# Nanobody mutations at the surface of a Pelagicoccus cytochrome c

## The starting design

The starting design was a 118-residue nanobody (VHH) modelled against cytochrome c from Pelagicoccus. All structures were predicted, and each mutation's effect was judged by comparing computed interfaces, with nothing measured in the laboratory. Residues are numbered sequentially along each chain.

Target sequence, possibly one domain of the protein: MNTIKLTTIAIGLCTSSSLVASDFDIAAAWEKDCRKCHAEDGSGLTKKGRKLRLKDYRKAEVQAKMSDEEIVKAIKDGVEKDGEFTMNPYAEDYTVEEIHAFIAYIRAMKKE

Starting nanobody: QVQLVETGGGLVQAGGSLRLSCATSGFDVDDYRNGWYRQAPGKERELVASINRRGRIKYADSVKGRFTISRDNAKNTISLEMNSLKPDDTAVYYCNIRLGRGGKFNNWGQGTQVTVSS

Computed backbone of the complex, before any changes:
């Protein structure tokens, strides 16, 4: 009688949080600070995003026209129009590494 | 309309404790950077403690381990618990709420005097 043994691989380390005094959940940060204007998918198809005519980050031509440096500057310094912020500055809220994580997150929103 | 009102200052002996409170109205404290600053006579205003919009706290080296900043959005307050007070802590203490350095939303209270006698 031949018994096929399925090897049960014990779960490895699922310790996604182990880096951290500063474990950064980029999806939660997007939800908290960005989604209201930019939408969950970066489309900008929100009431405020349409009013501000925000770019749709899902479009390849939009992604191609934005440099990483422009994204960093917008997050750090905010965006002003007529002396008022249309996007808040975040330099005092996020580390440089976290701002670069936003770049990667935005780049990943591109569709074909 | 934004308003910030500090309370809890006063005269205290060295080694004593005080709790400062900043009552806020017109906004949600969690949406802003909150800070306590102080200015002693003849000195520039300096940061004592801050909480940013991510909830990250910073302290001046001179107050670490002695002071605790907190905020309570349900009560619209920012607090500074000050323990082990020293004469060098004597200053006017101000609460501050802002979006970021250089931002248009940048609001200060009128200040509360803290005097620590030796």
């Amino acid at each position: 009688m031949n018994t096929i043994k399925l090897t049960t691989i014990a779960i490895g380390l699922c310790t996604s949080s182990s880096l951290v005094a500063s474990d950064f959940d980029i999806a939660a940060a997007w939800e908290k600070d960005c989604r209201k204007c930019h939408a969950e998918d970066g489309s900008g198809l929100t009431k405020k995003g349409r009013k501000l005519r925000l770019k749709d980050y899902r479009k390849a031509e939009v992604q191609a026209k934005m440099s990483d440096e422009e994204i960093v500057k917008a997050i750090k310094d905010g965006v002003e129009k007529d002396g008022e912020f249309t996007m808040n500055p975040y330099a005092e809220d996020y580390t440089v590494e976290e701002i670069h994580a936003f770049i990667a997150y935005i780049r990943a929103m591109k569709k074909e | 309309q934004v308003q910030l009102v500090e309370t809890g200052g006063g005269l205290v002996q060295a080694g004593g404790s005080l709790r400062l409170s900043c009552a806020t109205s017109g906004f949600d404290v969690d949406d802003y950077r909150n800070g306590w600053y102080r200015q002693a006579p003849g000195k520039e205003r300096e940061l004592v403690a801050s909480i940013n919009r991510r909830g990250r706290i910073k302290y001046a080296d001179s107050v670490k381990g002695r002071f605790t900043i907190s905020r309570d959005n349900a009560k619209n307050t920012i607090s500074l618990e000050m323990n082990s007070l020293k004469p060098d802590d004597t200053a006017v203490y101000y609460c501050n709420i802002r979006l970021g350095r250089g931002g248009k939303f940048n609001n200060w209270g009128q200040g509360t005097q803290v005097t620590v006698s030796s």

The nanobody sat over a target loop running from N88 to T95. Its R33 (CDR1) and R98 (CDR3) formed salt bridges with target E92, while the backbone of R101 hydrogen-bonded to the same residue. In CDR2, N52 hydrogen-bonded to the E92 backbone, R53 paired with target D93, R54 lay against D93 and Y94, and R56 reached E98 on a neighboring helix. Nanobody L99 rested on target N88.

## CDR2 beside target D93

The N52Y mutant ranked worse than the starting design. The small asparagine had hydrogen-bonded to the backbone of target E92 and rested against D93, whereas tyrosine gave no reliable binding pose. A bulky ring probably fitted poorly so close to the target's main chain.

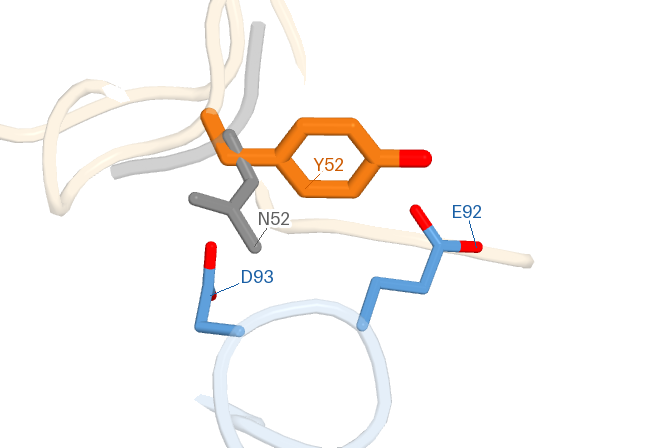
N52Y near target E92 and D93, with the old side chain in gray, the new one in orange and target residues in blue. The close-ups each come from a single predicted structure, whose polar contacts are dashed; the text counts only contacts that most of the models share.

R54L, also in CDR2, ranked better and became the running best. Leucine kept the arginine's packing on target D93 and Y94 and added contact with K32, where an uncharged side chain may be more comfortable than a positive one. Its neighbors adjusted too. Nanobody R53 gained a salt bridge with target D33, although it came close to the like charge of K32 and gave up hydrogen bonds to P89 and D93. R56 gained a hydrogen bond to the D93 backbone, and N52 stopped packing on D93.

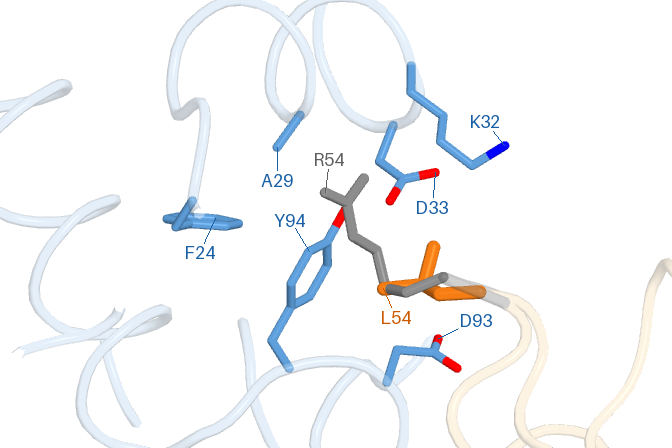
R54L with target K32, D33, D93 and Y94.

## The loops facing target F85, P89 and E92

The calculation favored the combination of D28T in CDR1 with G102P and K104A in CDR3, and this mutant became the running best. Position 28 made no persistent contact with either side chain. Proline packed on target E92, where glycine had no steady contact, and position 104 moved from target G83 to the ring of F85. Nanobody L99 now lay on F85 and P89, and G100 formed a main-chain hydrogen bond with target A91. CDR3 appeared to have settled more closely onto the target, but the gain could not be assigned to one mutation.

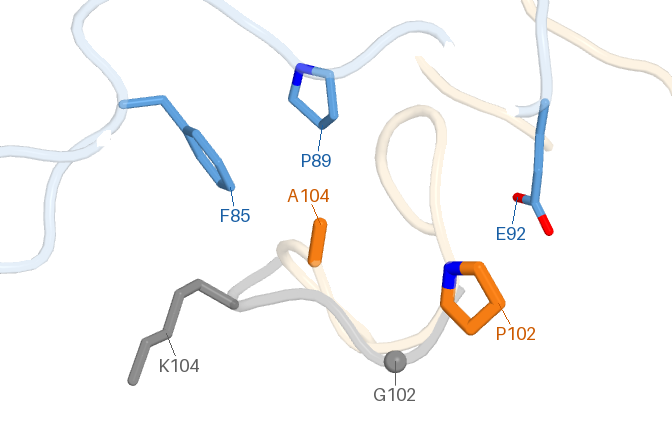
K104A and G102P near target F85, P89 and E92, with the old binder laid onto the new pose.

A mutant carrying R33G, L99M and P102G ranked far worse, and no dependable pose emerged. It removed the R33 salt bridge to target E92 and the proline that packed there, and it replaced the leucine on F85 and P89. The new glycines may also have loosened the loops, though these effects could not be separated.

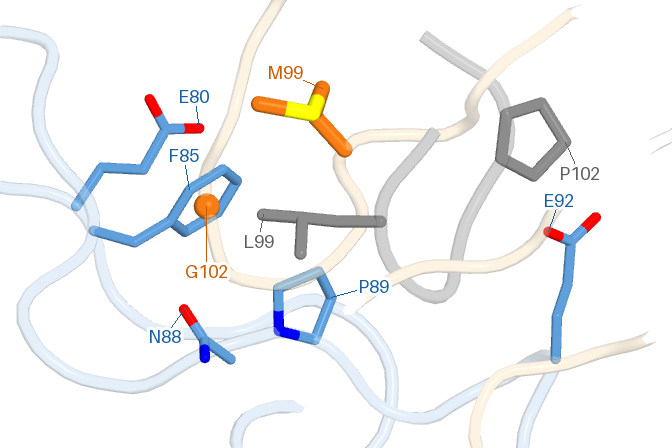
L99M and P102G near target F85, P89 and E92, with the variant laid onto the earlier design's pose.

Combining R33K with the CDR2 mutations R53Y and L54M was also strongly disfavored, and the model could not place this nanobody with confidence. Lysine kept the charge that had faced target E92, but with a different reach and shape. Tyrosine could not reproduce the R53 salt bridges to target D33 and D93, and methionine altered the side chain lying on K32, D93 and Y94. Any of these might have contributed.

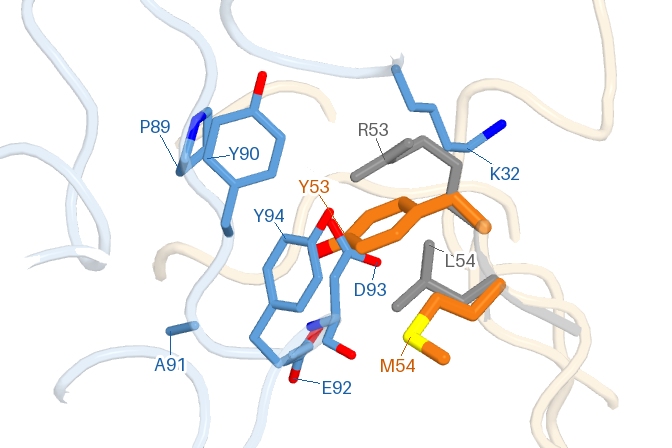
R53Y and L54M near target K32, Y90, D93 and Y94, with the variant laid onto the earlier design's pose.

R33Q on its own ranked far worse than the running best. Glutamine still packed on target E92, but being neutral it formed no salt bridge. The hydrogen bond from nanobody G100 to target A91 and the packing of P102 on E92 also disappeared, suggesting that the arginine helped hold CDR3 in place.

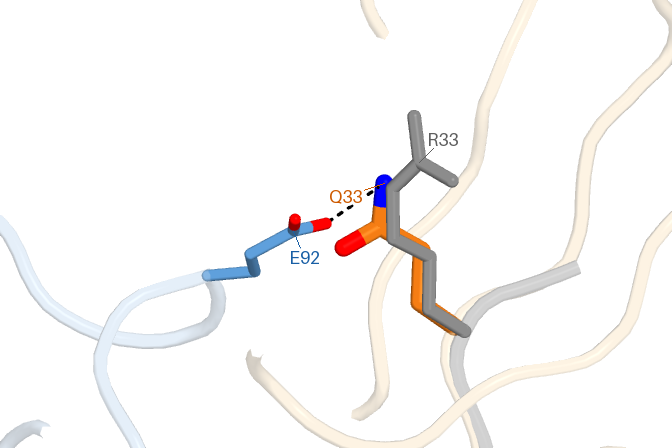
R33Q beside target E92.

The calculation strongly disfavored L99V. Leucine had spanned target F85 and P89, and the valine mutant had no credible pose. Valine is also hydrophobic, but it is shorter and branches next to the backbone, so it probably could not cover the same surface.

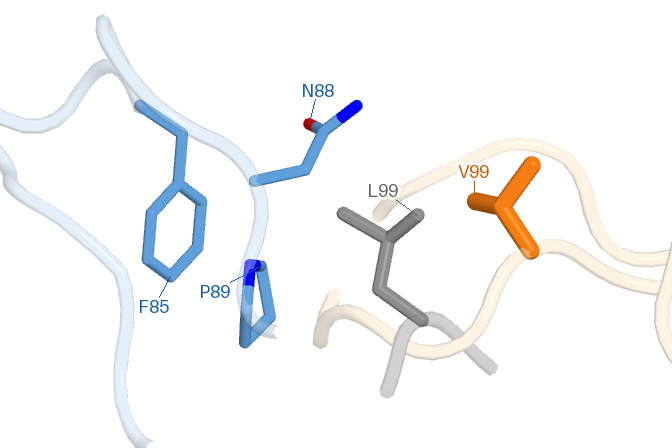
L99V with target F85, N88 and P89.

With R101V in CDR3, the design ranked far worse. In the running best, this arginine formed a salt bridge with target E80, hydrogen-bonded to the D77 backbone and packed on D77, F85 and P89. Valine retained only the P89 contact, while nanobody L99 lost P89 and P102 lost E92. The arginine seemed to serve twice, its long stem covering nonpolar surface and its charged tip reaching acidic residues beyond.

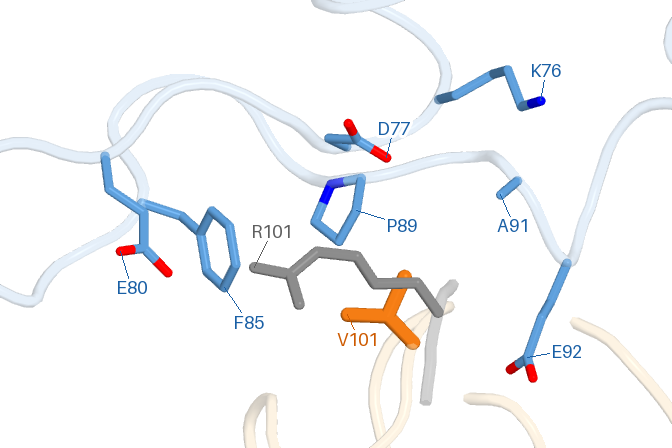
R101V with target D77, E80, F85 and P89.

N106E, near the end of CDR3, ranked better and was carried forward as the running best. Neither asparagine nor glutamate touched the target consistently, and the only change at the interface was that nanobody P102 ceased to pack on target E92. The contacts did not explain the improvement.

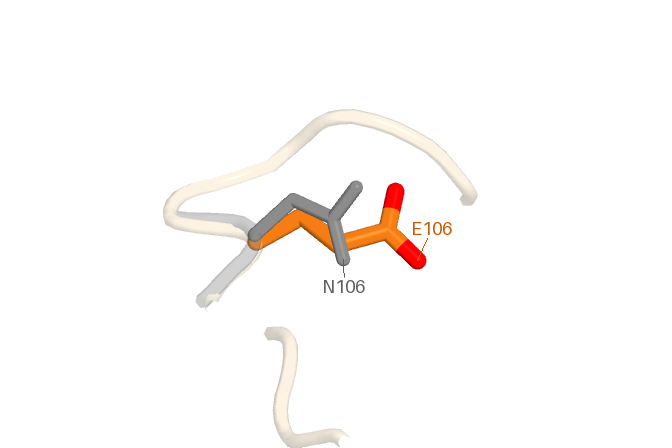
N106E, with no target residue close enough to be drawn.

The mutant combining N52E, L99F and F105L was heavily disfavored and yielded no trustworthy pose. N52 had been hydrogen-bonded to the backbone of target E92 and D93, so glutamate put a negative charge beside an already acidic stretch. Phenylalanine enlarged the side chain on target F85 and P89, while nanobody F105 had only grazed F85. Charge repulsion and crowding were both plausible causes, but neither was isolated.

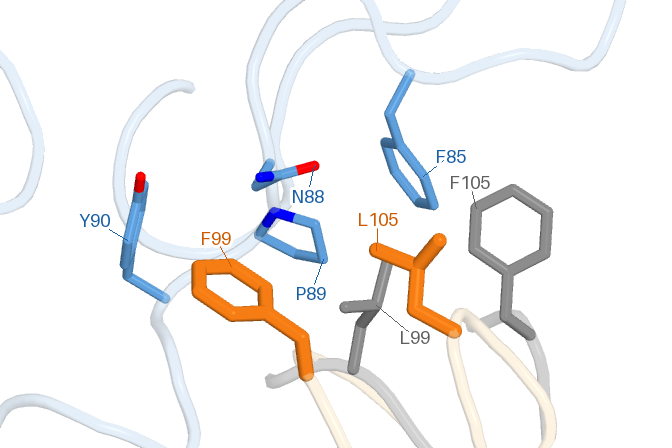
L99F and F105L near target F85, N88, P89 and Y90.

L99V, repeated on the running best that now contained E106, again ranked far worse. This time a pose was obtained, in which valine touched target N88 and P89 but no longer F85. That supported the inference that leucine's extra length was needed to reach the aromatic ring.

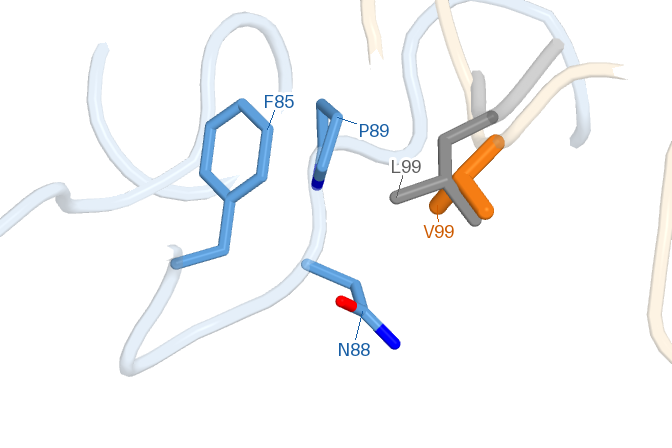
L99V in the E106 background, with target F85, N88 and P89.

## The arginines facing the acidic residues

R53N in CDR2 was strongly disfavored by the calculation. Arginine had formed salt bridges with target D33 and D93 and packed on Y90 and D93, whereas asparagine managed only a hydrogen bond to D33. Nanobody N52 also lost its hydrogen bonds to the target backbone, and L54 lost contact with K32. A new salt bridge from nanobody R33 to target D93 did not compensate. Pairing with the aspartates apparently outweighed any cost of keeping a positive charge near K32.

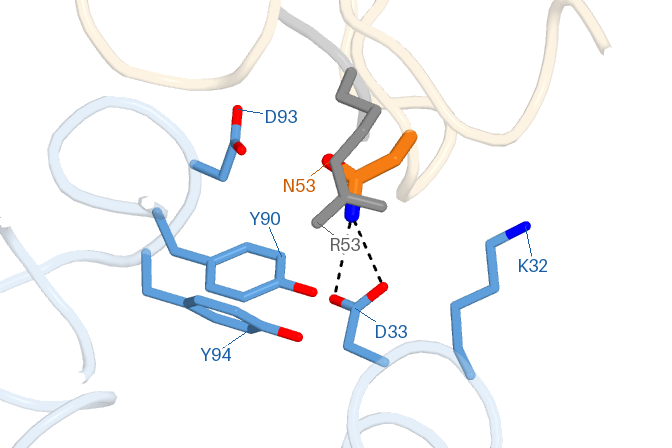
R53N with target K32, D33, Y90 and D93.

The CDR1 mutant R33Y ranked worse. Like glutamine, tyrosine packed on target E92 without a salt bridge, but here no contacts were lost elsewhere. The ring may have filled the arginine's space reasonably well, while still lacking the charge to complement the glutamate.

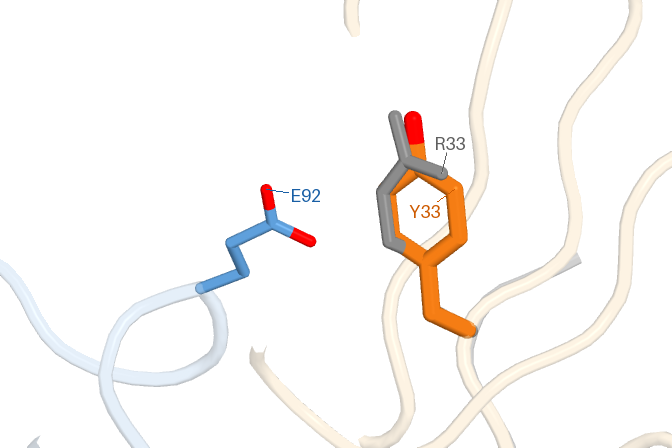
R33Y beside target E92.

R98N in CDR3 ranked far worse, leaving the nanobody without a well-defined pose. A short, neutral amide could not supply the salt bridge that R98 had made with target E92. Nanobody R33 was still present, so one arginine at this glutamate appeared to be insufficient.

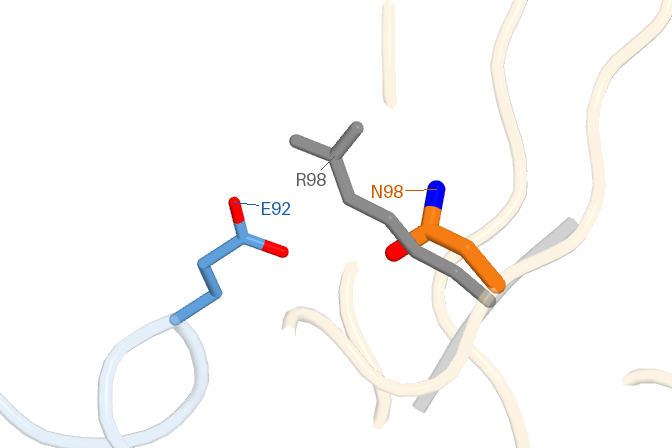
R98N beside target E92, with the variant laid onto the earlier design's pose.

The calculation likewise strongly disfavored R56Y in CDR2. Arginine had linked the backbone of target D93, through a hydrogen bond, to the side chain of E98, through a salt bridge. The tyrosine mutant could not be positioned reliably, perhaps because a rigid, uncharged ring could not make that connection.

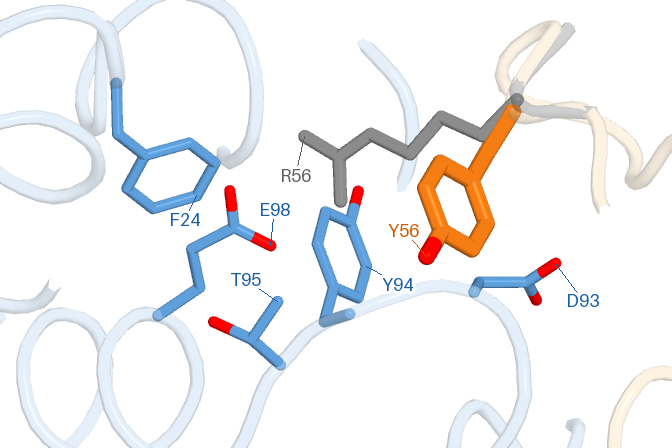
R56Y near target D93, Y94, T95 and E98, with the variant laid onto the earlier design's pose.

## CDR3 over target F85

A104K, which restored the original lysine, ranked worse than the running best. Both side chains packed on target F85, but with lysine present, nanobody R101 no longer packed on D77. A long, positive side chain may have disturbed that nearby arginine. The reversal suggested that alanine had contributed to the earlier gain from D28T, G102P and K104A.

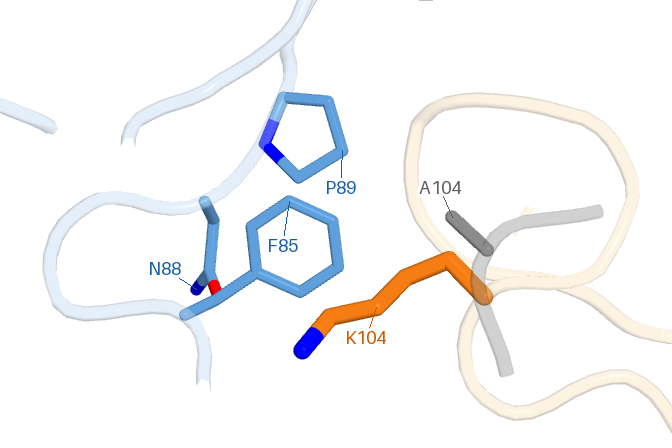
A104K with target F85, N88 and P89.

L99D ranked far worse. Aspartate made no lasting contact where leucine had covered target F85 and P89, and the pose shifted. Nanobody G100 lost its main-chain hydrogen bonds with target A91 and E92, and R101 lost its hydrogen bond to D77, although R33 gained a salt bridge with D93. A short, charged side chain was presumably ill suited to this nonpolar patch, and the rest of CDR3 seemed to depend on it being covered.

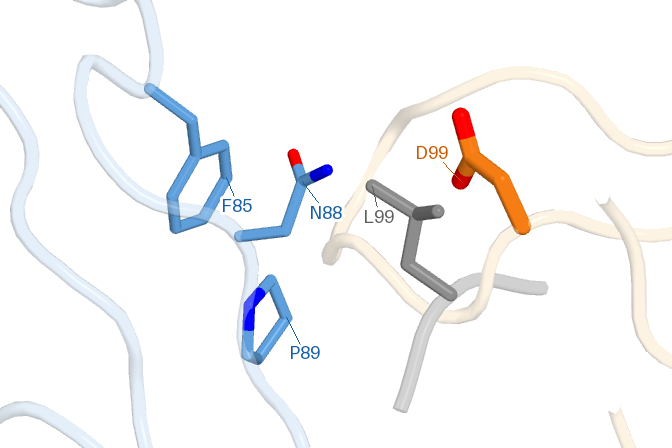
L99D with target F85, N88 and P89.

## The resulting interface

The best design overall carried D28T, R54L, G102P, K104A and N106E. It ranked far better than the starting design, although its predicted interface was only moderately confident and whether it binds remains unknown.

Final nanobody: QVQLVETGGGLVQAGGSLRLSCATSGFTVDDYRNGWYRQAPGKERELVASINRLGRIKYADSVKGRFTISRDNAKNTISLEMNSLKPDDTAVYYCNIRLGRPGAFENWGQGTQVTVSS

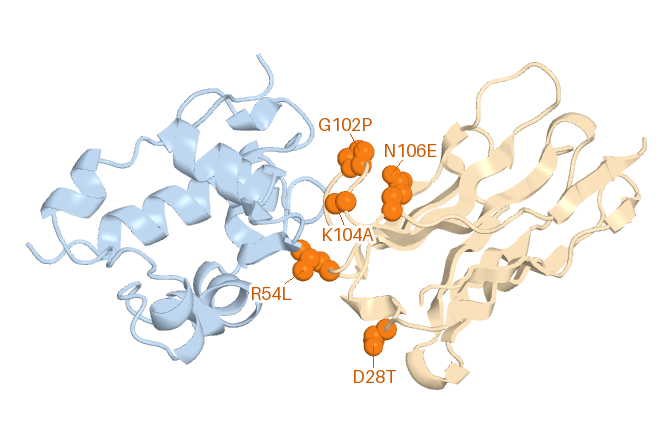
The whole final complex, with the target in pale blue, the binder in pale orange and side chains that differ from the start as orange spheres.

The predictions favored a binder that met this target's acidic residues with arginines: R33 and R98 at target E92, R53 between D33 and D93, R56 at E98, and R101 at E80 and the D77 backbone. Every neutral replacement tested singly at these positions ranked worse.

Alongside the charges, the predictions favored nonpolar side chains of particular sizes: leucine at binder position 99 across target F85 and P89, leucine at 54 against K32, D93 and Y94, and alanine at 104 on F85. Binder N52 and G100 tied the loops to the target backbone from A91 to D93. T28, P102 and E106 were retained without a clear role in the final contacts. By these calculations, the changes to avoid were removing an interface arginine, putting a bulky ring at 52, shortening or charging the side chain at 99, and restoring the positive residues at 54 or 104.